# Shaping a nanobody against a conjugal transfer protein

The target is a conjugal transfer protein from Nocardioides albidus, or possibly one domain of it.

Target sequence: MARHPATPTHLSDMQSRHMRITMKRRAWEAIRSEVAAAPDDLETGGILLGKDTNGGVTISVAGDPGPNAVHEPTRFLRDLNHAQRVAAAGWEHDQSVWVGEWHTHPRSNPVPSPIDIDSYLRHLADDELEFDCFISIIVSPSYEPAVAACWVVTRDAATLTPLTIESDTA

Starting nanobody, numbered sequentially along the chain: DVQLQESGGGLVQAGGSLRLSCAASGSISSLYSIGWWRQAPGKEREFVARIASGGGTELADSVKGRFTISIDSAENTLALQMNRLKPEDTAVYYCFAFSGRFYWGQGTQVTVSS

Modelled complex:
């Protein structure tokens, strides 16, 4: 899965802790729809596509899991071929690129598990992917109301970061 | 900031036991989680066990029933009790803490001989 160009100018450790993460409403609604359809006790998820914006990232697509994803109580593995098709479609539509992933914790808080952290670090260590940071949105639907947490992940940290939901333009 | 120091590694025969300790310099109760990872030569690092801030524990399938993880709050240490050790458990074991930042210990060698 290829990333496309135009990363922001170099980011300092301090600047990455102040990144702004926004999400288009349709992408958030795609997450909510998948969460509502999923079995109560199994993880689901997908990739996130977006673009760099002033001082942060705007997420325009939250992908669905695809037919070959693995859904377990404490693990979600994306359907790689499906994720590649989602990424290709996003690039064709608006040049959005792969910026991260989202998944659910059906029975736990929205804090990264050891499996999540291992996955983030593998993505960040892969020089072919060229991530400066990796975004993970974890949704815990068992809370009332459901809770989502946005994590901006670098090789040294996963930083809890506010997520702003924007309106799509009509 | 958190500093982590492991101890308790060594050589043991298959079927034996070892207890690893990890001394933490900061409060363990303020962490999202603290636990153990291991890495055998030529292999990727793998998860072994953790305790989350709510007290919940999780163990990798390969060690369930053999390993137990616990915290000694009085000594501010994390322990991993390893029973019925197998040669496949041979690895460097790392203490790991997550507070938002990732903290790794230096590692302690465990060698299980047949």

All structures and outcomes here are computed predictions, not measurements.

## CDR3 and the neighbouring loops

Q: In the binder, glycine 100 goes to serine and arginine 101 to lysine. Gly100 shares a backbone hydrogen bond with target Ala158, while Arg101 grazes target Asp156 and Ala157. Does predicted recognition improve?

A: No, it worsens, so the starting design stays. Ser100 and Lys101 make the same contacts, leaving the drop unexplained.

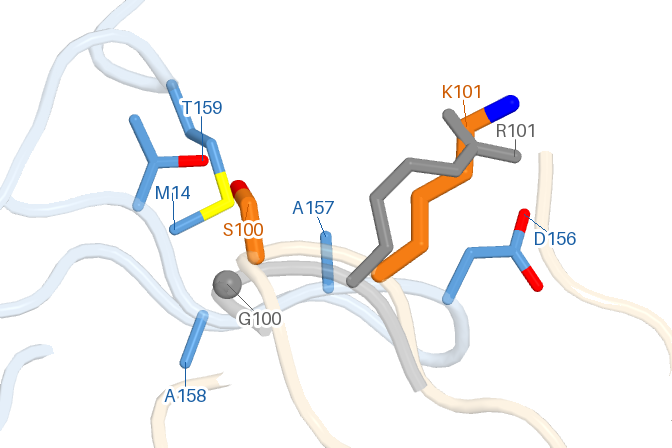
Glycine 100 to serine and arginine 101 to lysine, with old side chains gray, new ones orange and target residues, including Asp156 and Ala158, blue. These views use one predicted model apiece and draw its polar contacts as dashes; the discussion ignores those that don't recur across predictions.

Q: Binder Phe98 rests against target Pro112, Ile117 and Ala158. With phenylalanine 98 to serine and glycine 100 to aspartate, is predicted affinity gained or lost?

A: Much predicted affinity is lost, and no reliable bound arrangement emerges. Removing a ring and adding a charge could each disfavor this nonpolar patch.

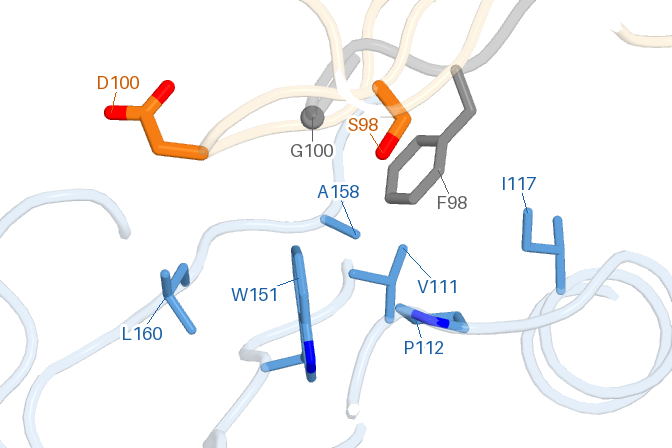
Phenylalanine 98 to serine and glycine 100 to aspartate, near target Pro112, Ile117 and Ala158.

Q: In CDR2, Arg50 lies against target Pro114, which binder Glu58 only brushes. Do arginine 50 to proline and glutamate 58 to valine improve modelled binding?

A: No, it is predicted to be far worse, with no dependable placement of the nanobody. Proline may distort the strand that carries it.

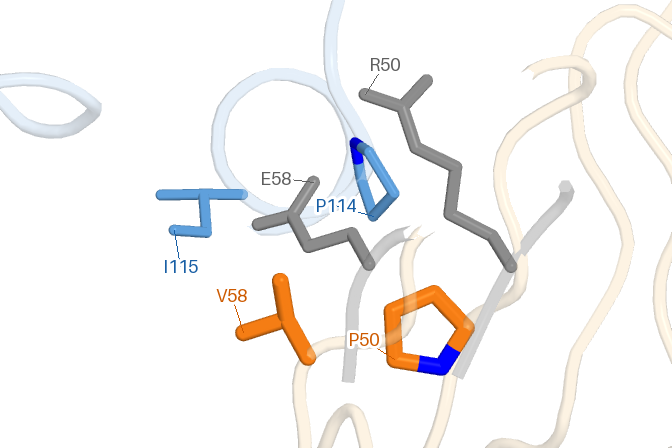
Arginine 50 to proline and glutamate 58 to valine, near target Pro114 and Ile115.

Q: Binder Phe102 nestles among target Ile117, Leu121, Val153 and Arg155 through Ala158, with a backbone hydrogen bond to Asp156. Is phenylalanine 102 to leucine, with arginine 50 to asparagine, predicted to be better, worse or tied?

A: Worse. Asn50 still meets target Pro114, but Leu102 keeps only its packing and bond with Asp156. Leucine probably underfills the pocket.

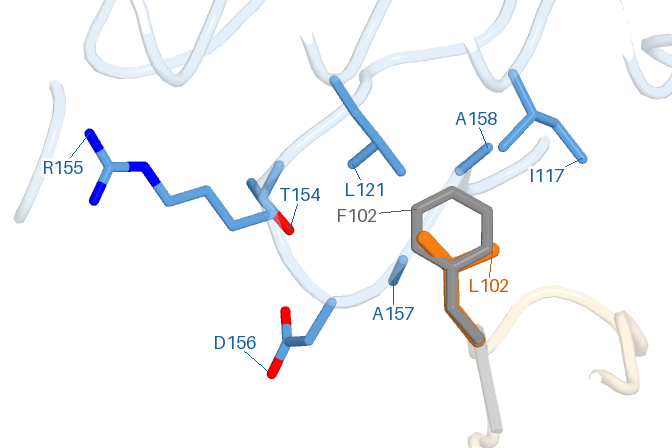
Phenylalanine 102 to leucine, among target Ile117, Leu121 and Asp156.

Q: In CDR1, Tyr32 leans on target Val111 and Trp151. With tyrosine 32 to leucine and glycine 100 to leucine, is modelled binding tightened or loosened?

A: Greatly loosened, by the look of the prediction. No trustworthy complex emerges, so the lost ring and the added CDR3 bulk both remain suspects.

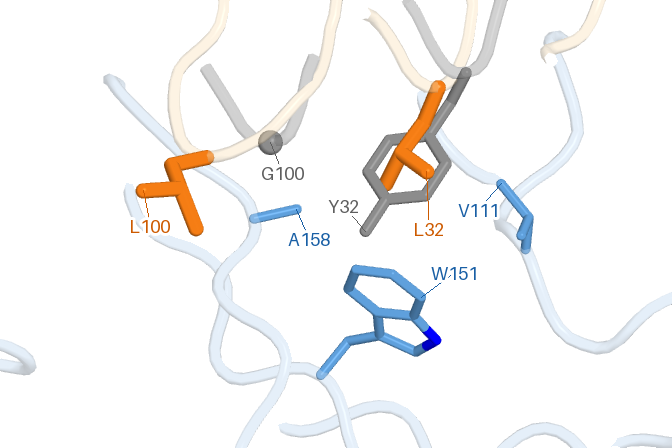
Tyrosine 32 to leucine and glycine 100 to leucine, near target Val111, Trp151 and Ala158.

Q: Binder Tyr32 and Phe98 cover the adjacent target residues Val111 and Pro112. Do tyrosine 32 to proline and phenylalanine 98 to methionine confer better predicted recognition?

A: No, it worsens sharply, and the binder's placement is uncertain. Losing both rings plausibly removes too much packing, and proline may also bend CDR1.

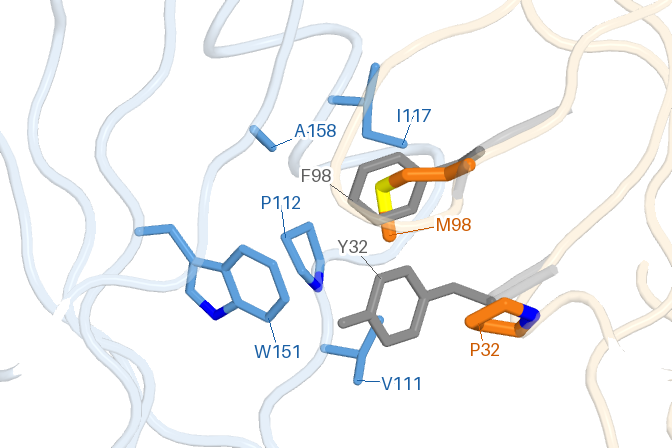
Tyrosine 32 to proline and phenylalanine 98 to methionine, near target Val111, Pro112 and Trp151.

Q: Binder Arg101 skims target Asp156 and Ala157, beside the pocket holding binder Phe102. Does a design with arginine 101 to phenylalanine and phenylalanine 102 to tyrosine gain or lose predicted affinity?

A: It loses a great deal. Phe101 lies against target Ala157, while Tyr102 hydrogen-bonds to the target backbone at Thr154 and Ala157 but gives up Val153. Burying a hydroxyl may cost more than those bonds return, though Phe101 could share the blame.

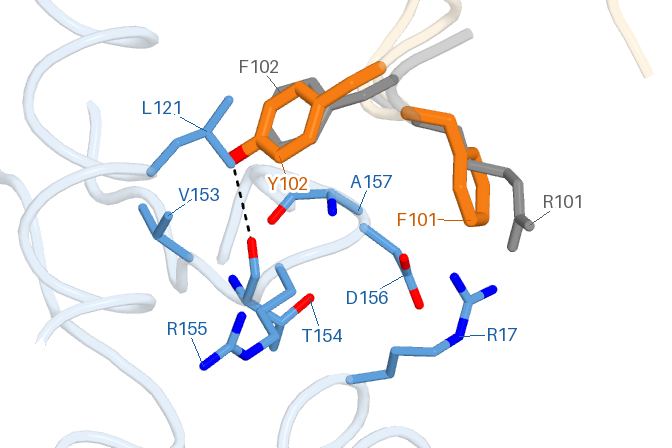
Arginine 101 to phenylalanine and phenylalanine 102 to tyrosine, near target Val153, Thr154 and Ala157.

Q: Gly56 in CDR2 has no lasting target contact, while binder Phe98 meets target Pro112, Ile117 and Ala158. Do glycine 56 to alanine and phenylalanine 98 to tryptophan improve modelled binding?

A: Yes, predicted binding goes up, and both edits are carried forward. Trp98 spans target Val111, Pro112, Trp151 and Ala158 and hydrogen-bonds to the Ala158 backbone. Binder Glu58 settles against target Pro114, while binder Tyr32 and Phe96 ease off target Val111 and Ile117, respectively. The broader ring, with its hydrogen-bond donor, is the likely cause, although it is not tested alone.

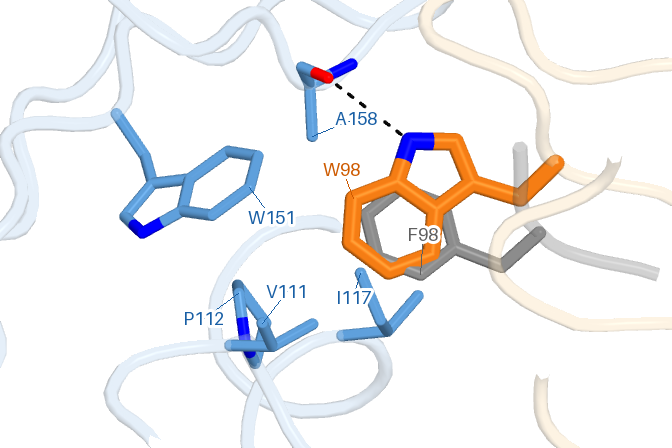
Phenylalanine 98 to tryptophan, near target Val111, Pro112, Trp151 and Ala158.

## Along the target's helix and strands

Q: In the best design so far, Glu58 touches target Pro114 and Gly100 bonds to target Ala158. Is glutamate 58 to valine with glycine 100 to aspartate predicted to be better, worse or tied?

A: Far worse. Val58 has no consistent contact, and Asp100 loses the backbone bond, merely grazing target Ala157. Either loss could contribute.

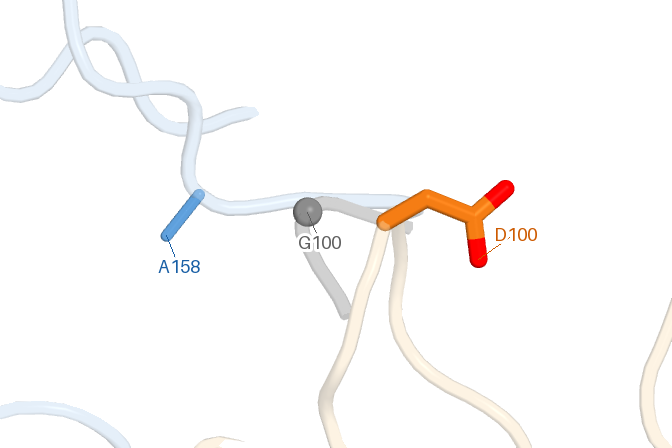
Glycine 100 to aspartate, beside target Ala158.

Q: Binder Phe96 lightly touches target Ile117, which also lines the pocket for binder Phe102. With phenylalanine 96 to leucine and phenylalanine 102 to leucine, is predicted binding tightened or loosened?

A: Loosened in the model, and the nanobody shifts. Leu96 brushes target Leu121, while Leu102 loses the backbone bond and target Leu121, Val153 and Arg155. CDR1 and framework contacts rearrange too, suggesting that the rings help seat the binder.

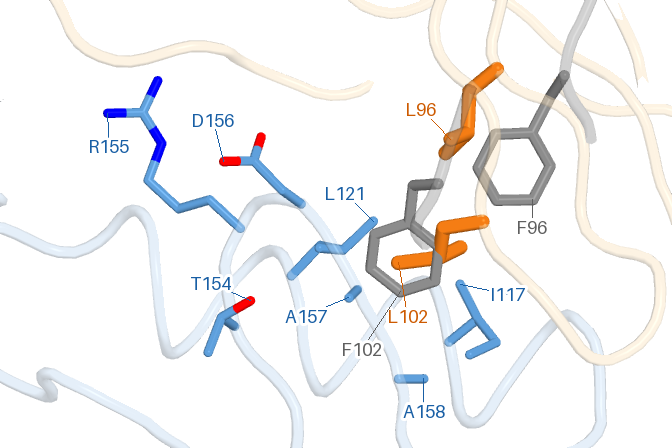
Phenylalanine 96 to leucine and phenylalanine 102 to leucine, near target Ile117, Leu121 and Asp156.

Q: Binder Arg101 now skims target Asp13, Asp156 and Ala157, and binder Phe102 reaches target Val153. Do arginine 101 to isoleucine and phenylalanine 102 to tyrosine improve predicted recognition?

A: No, it falls steeply, with no credible bound structure. This again suggests that the pocket disfavors a hydroxyl, although both tyrosine designs also make position 101 hydrophobic.

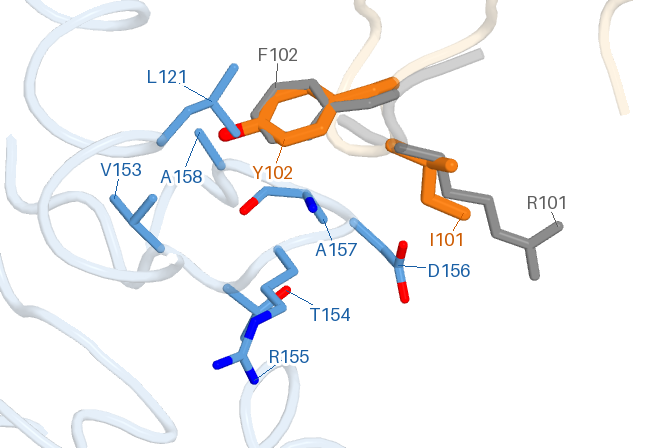
Arginine 101 to isoleucine and phenylalanine 102 to tyrosine, near target Leu121, Val153 and Asp156.

Q: Binder Trp98 and Gly100 both bond to the backbone of target Ala158. With tryptophan 98 to phenylalanine and glycine 100 to glutamate, does predicted affinity rise or fall?

A: It falls a long way. Phe98 regains target Ile117 but loses Val111 and the hydrogen bond. Glu100 keeps its backbone bond and meets target Thr159. The smaller ring may matter, as may a negative charge near target Asp156.

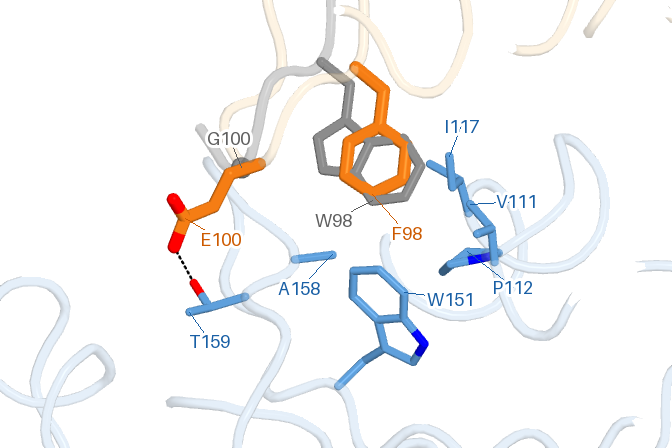
Tryptophan 98 to phenylalanine and glycine 100 to glutamate, near target Val111, Ala158 and Thr159.

Q: Binder Tyr32 rests on target Trp151, and binder Phe102 pairs its backbone with target Asp156. Do tyrosine 32 to histidine and phenylalanine 102 to proline improve modelled binding?

A: No, predicted binding is much worse, and the complex is poorly defined. Proline lacks both an aromatic ring and a backbone NH, so it probably anchors badly. His32 may also contribute.

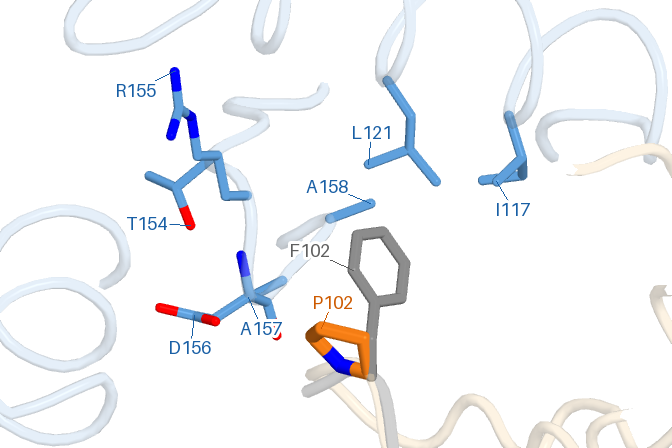
Phenylalanine 102 to proline, overlaid on the earlier design's pose near target Ile117, Leu121 and Asp156.

## CDR2 and the CDR3 turn

Q: Binder Arg50 contacts target Pro114, and binder Gly100 bonds to target Ala158. Is arginine 50 to alanine with glycine 100 to serine predicted to be better, worse or tied?

A: Better, so both edits join the best design so far. Both positions keep their contacts. Binder Tyr32, Phe47 and Phe96 gain packing with target Val111, Asp118 and Ile117, respectively, while binder Trp98 loses its hydrogen bond and binder Glu44 its packing with target Arg122. A smaller residue 50 may let the surfaces settle together, but neither edit is isolated.

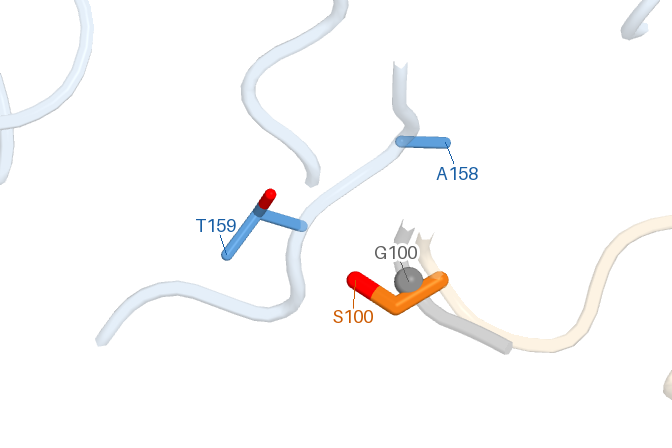
Glycine 100 to serine, beside target Ala158 and Thr159.

Q: Binder Ala52 has no persistent target contact, and binder Arg101 grazes target Asp156 and Ala157. With alanine 52 to glycine and arginine 101 to lysine, is modelled binding tightened or loosened?

A: Tightened, the prediction suggests, and both edits are kept. Lys101 makes the same light contacts and Gly52 brushes target Pro114. Binder Ser53 now hydrogen-bonds to target Asn109 and rests on Val111, perhaps because glycine lets CDR2 move closer. Ser100 and Lys101 fare worse together in the starting nanobody, so their effect may depend on context.

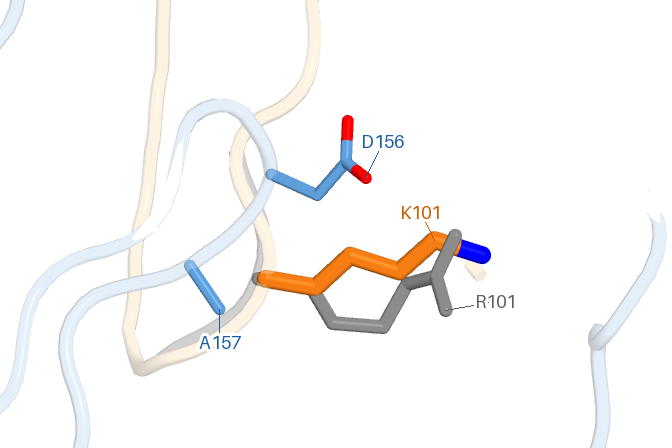
Arginine 101 to lysine, beside target Asp156 and Ala157.

## The whole interface

The best design overall carries Ala50, Gly52, Ala56, Trp98, Ser100 and Lys101. It is predicted to bind far better than the start, with a confidently modelled interface.

Final sequence: DVQLQESGGGLVQAGGSLRLSCAASGSISSLYSIGWWRQAPGKEREFVAAIGSGGATELADSVKGRFTISIDSAENTLALQMNRLKPEDTAVYYCFAWSSKFYWGQGTQVTVSS

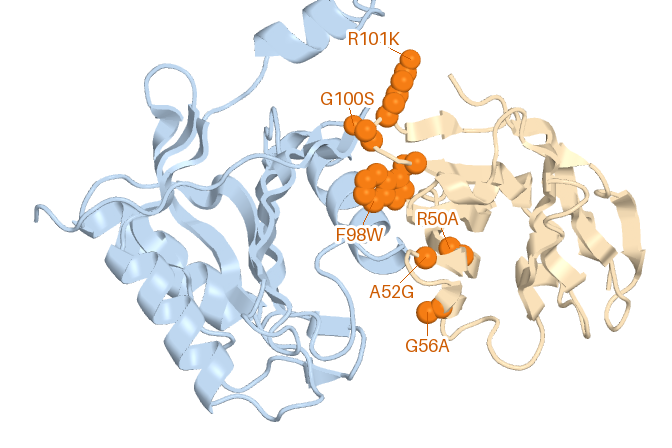
The final complex, with the target pale blue, the binder pale orange and changed side chains as orange spheres.

The predictions favor aromatic anchors on this target's nonpolar surface: binder Phe102 in the pocket by target Ile117, Leu121 and Val153, and binder Trp98 and Tyr32 over target Val111 and Trp151. Backbone bonds from binder positions 100 and 102 hold CDR3 against target Ala158 and Asp156.

They also favor small residues at binder positions 50 and 52 near target Pro114, with binder Ser53 reaching target Asn109. Along the target helix, binder Trp37, Phe47, Glu58 and Phe96 supply packing, and binder Glu44 forms a salt bridge with target Arg122.

Since edits come in pairs, the cautions are tentative. The predictions disfavor replacing binder Tyr32, Glu58 or Phe102, shrinking residue 98, putting acidic or bulky residues at 100 or hydrophobic ones at 101, and introducing proline at contact positions.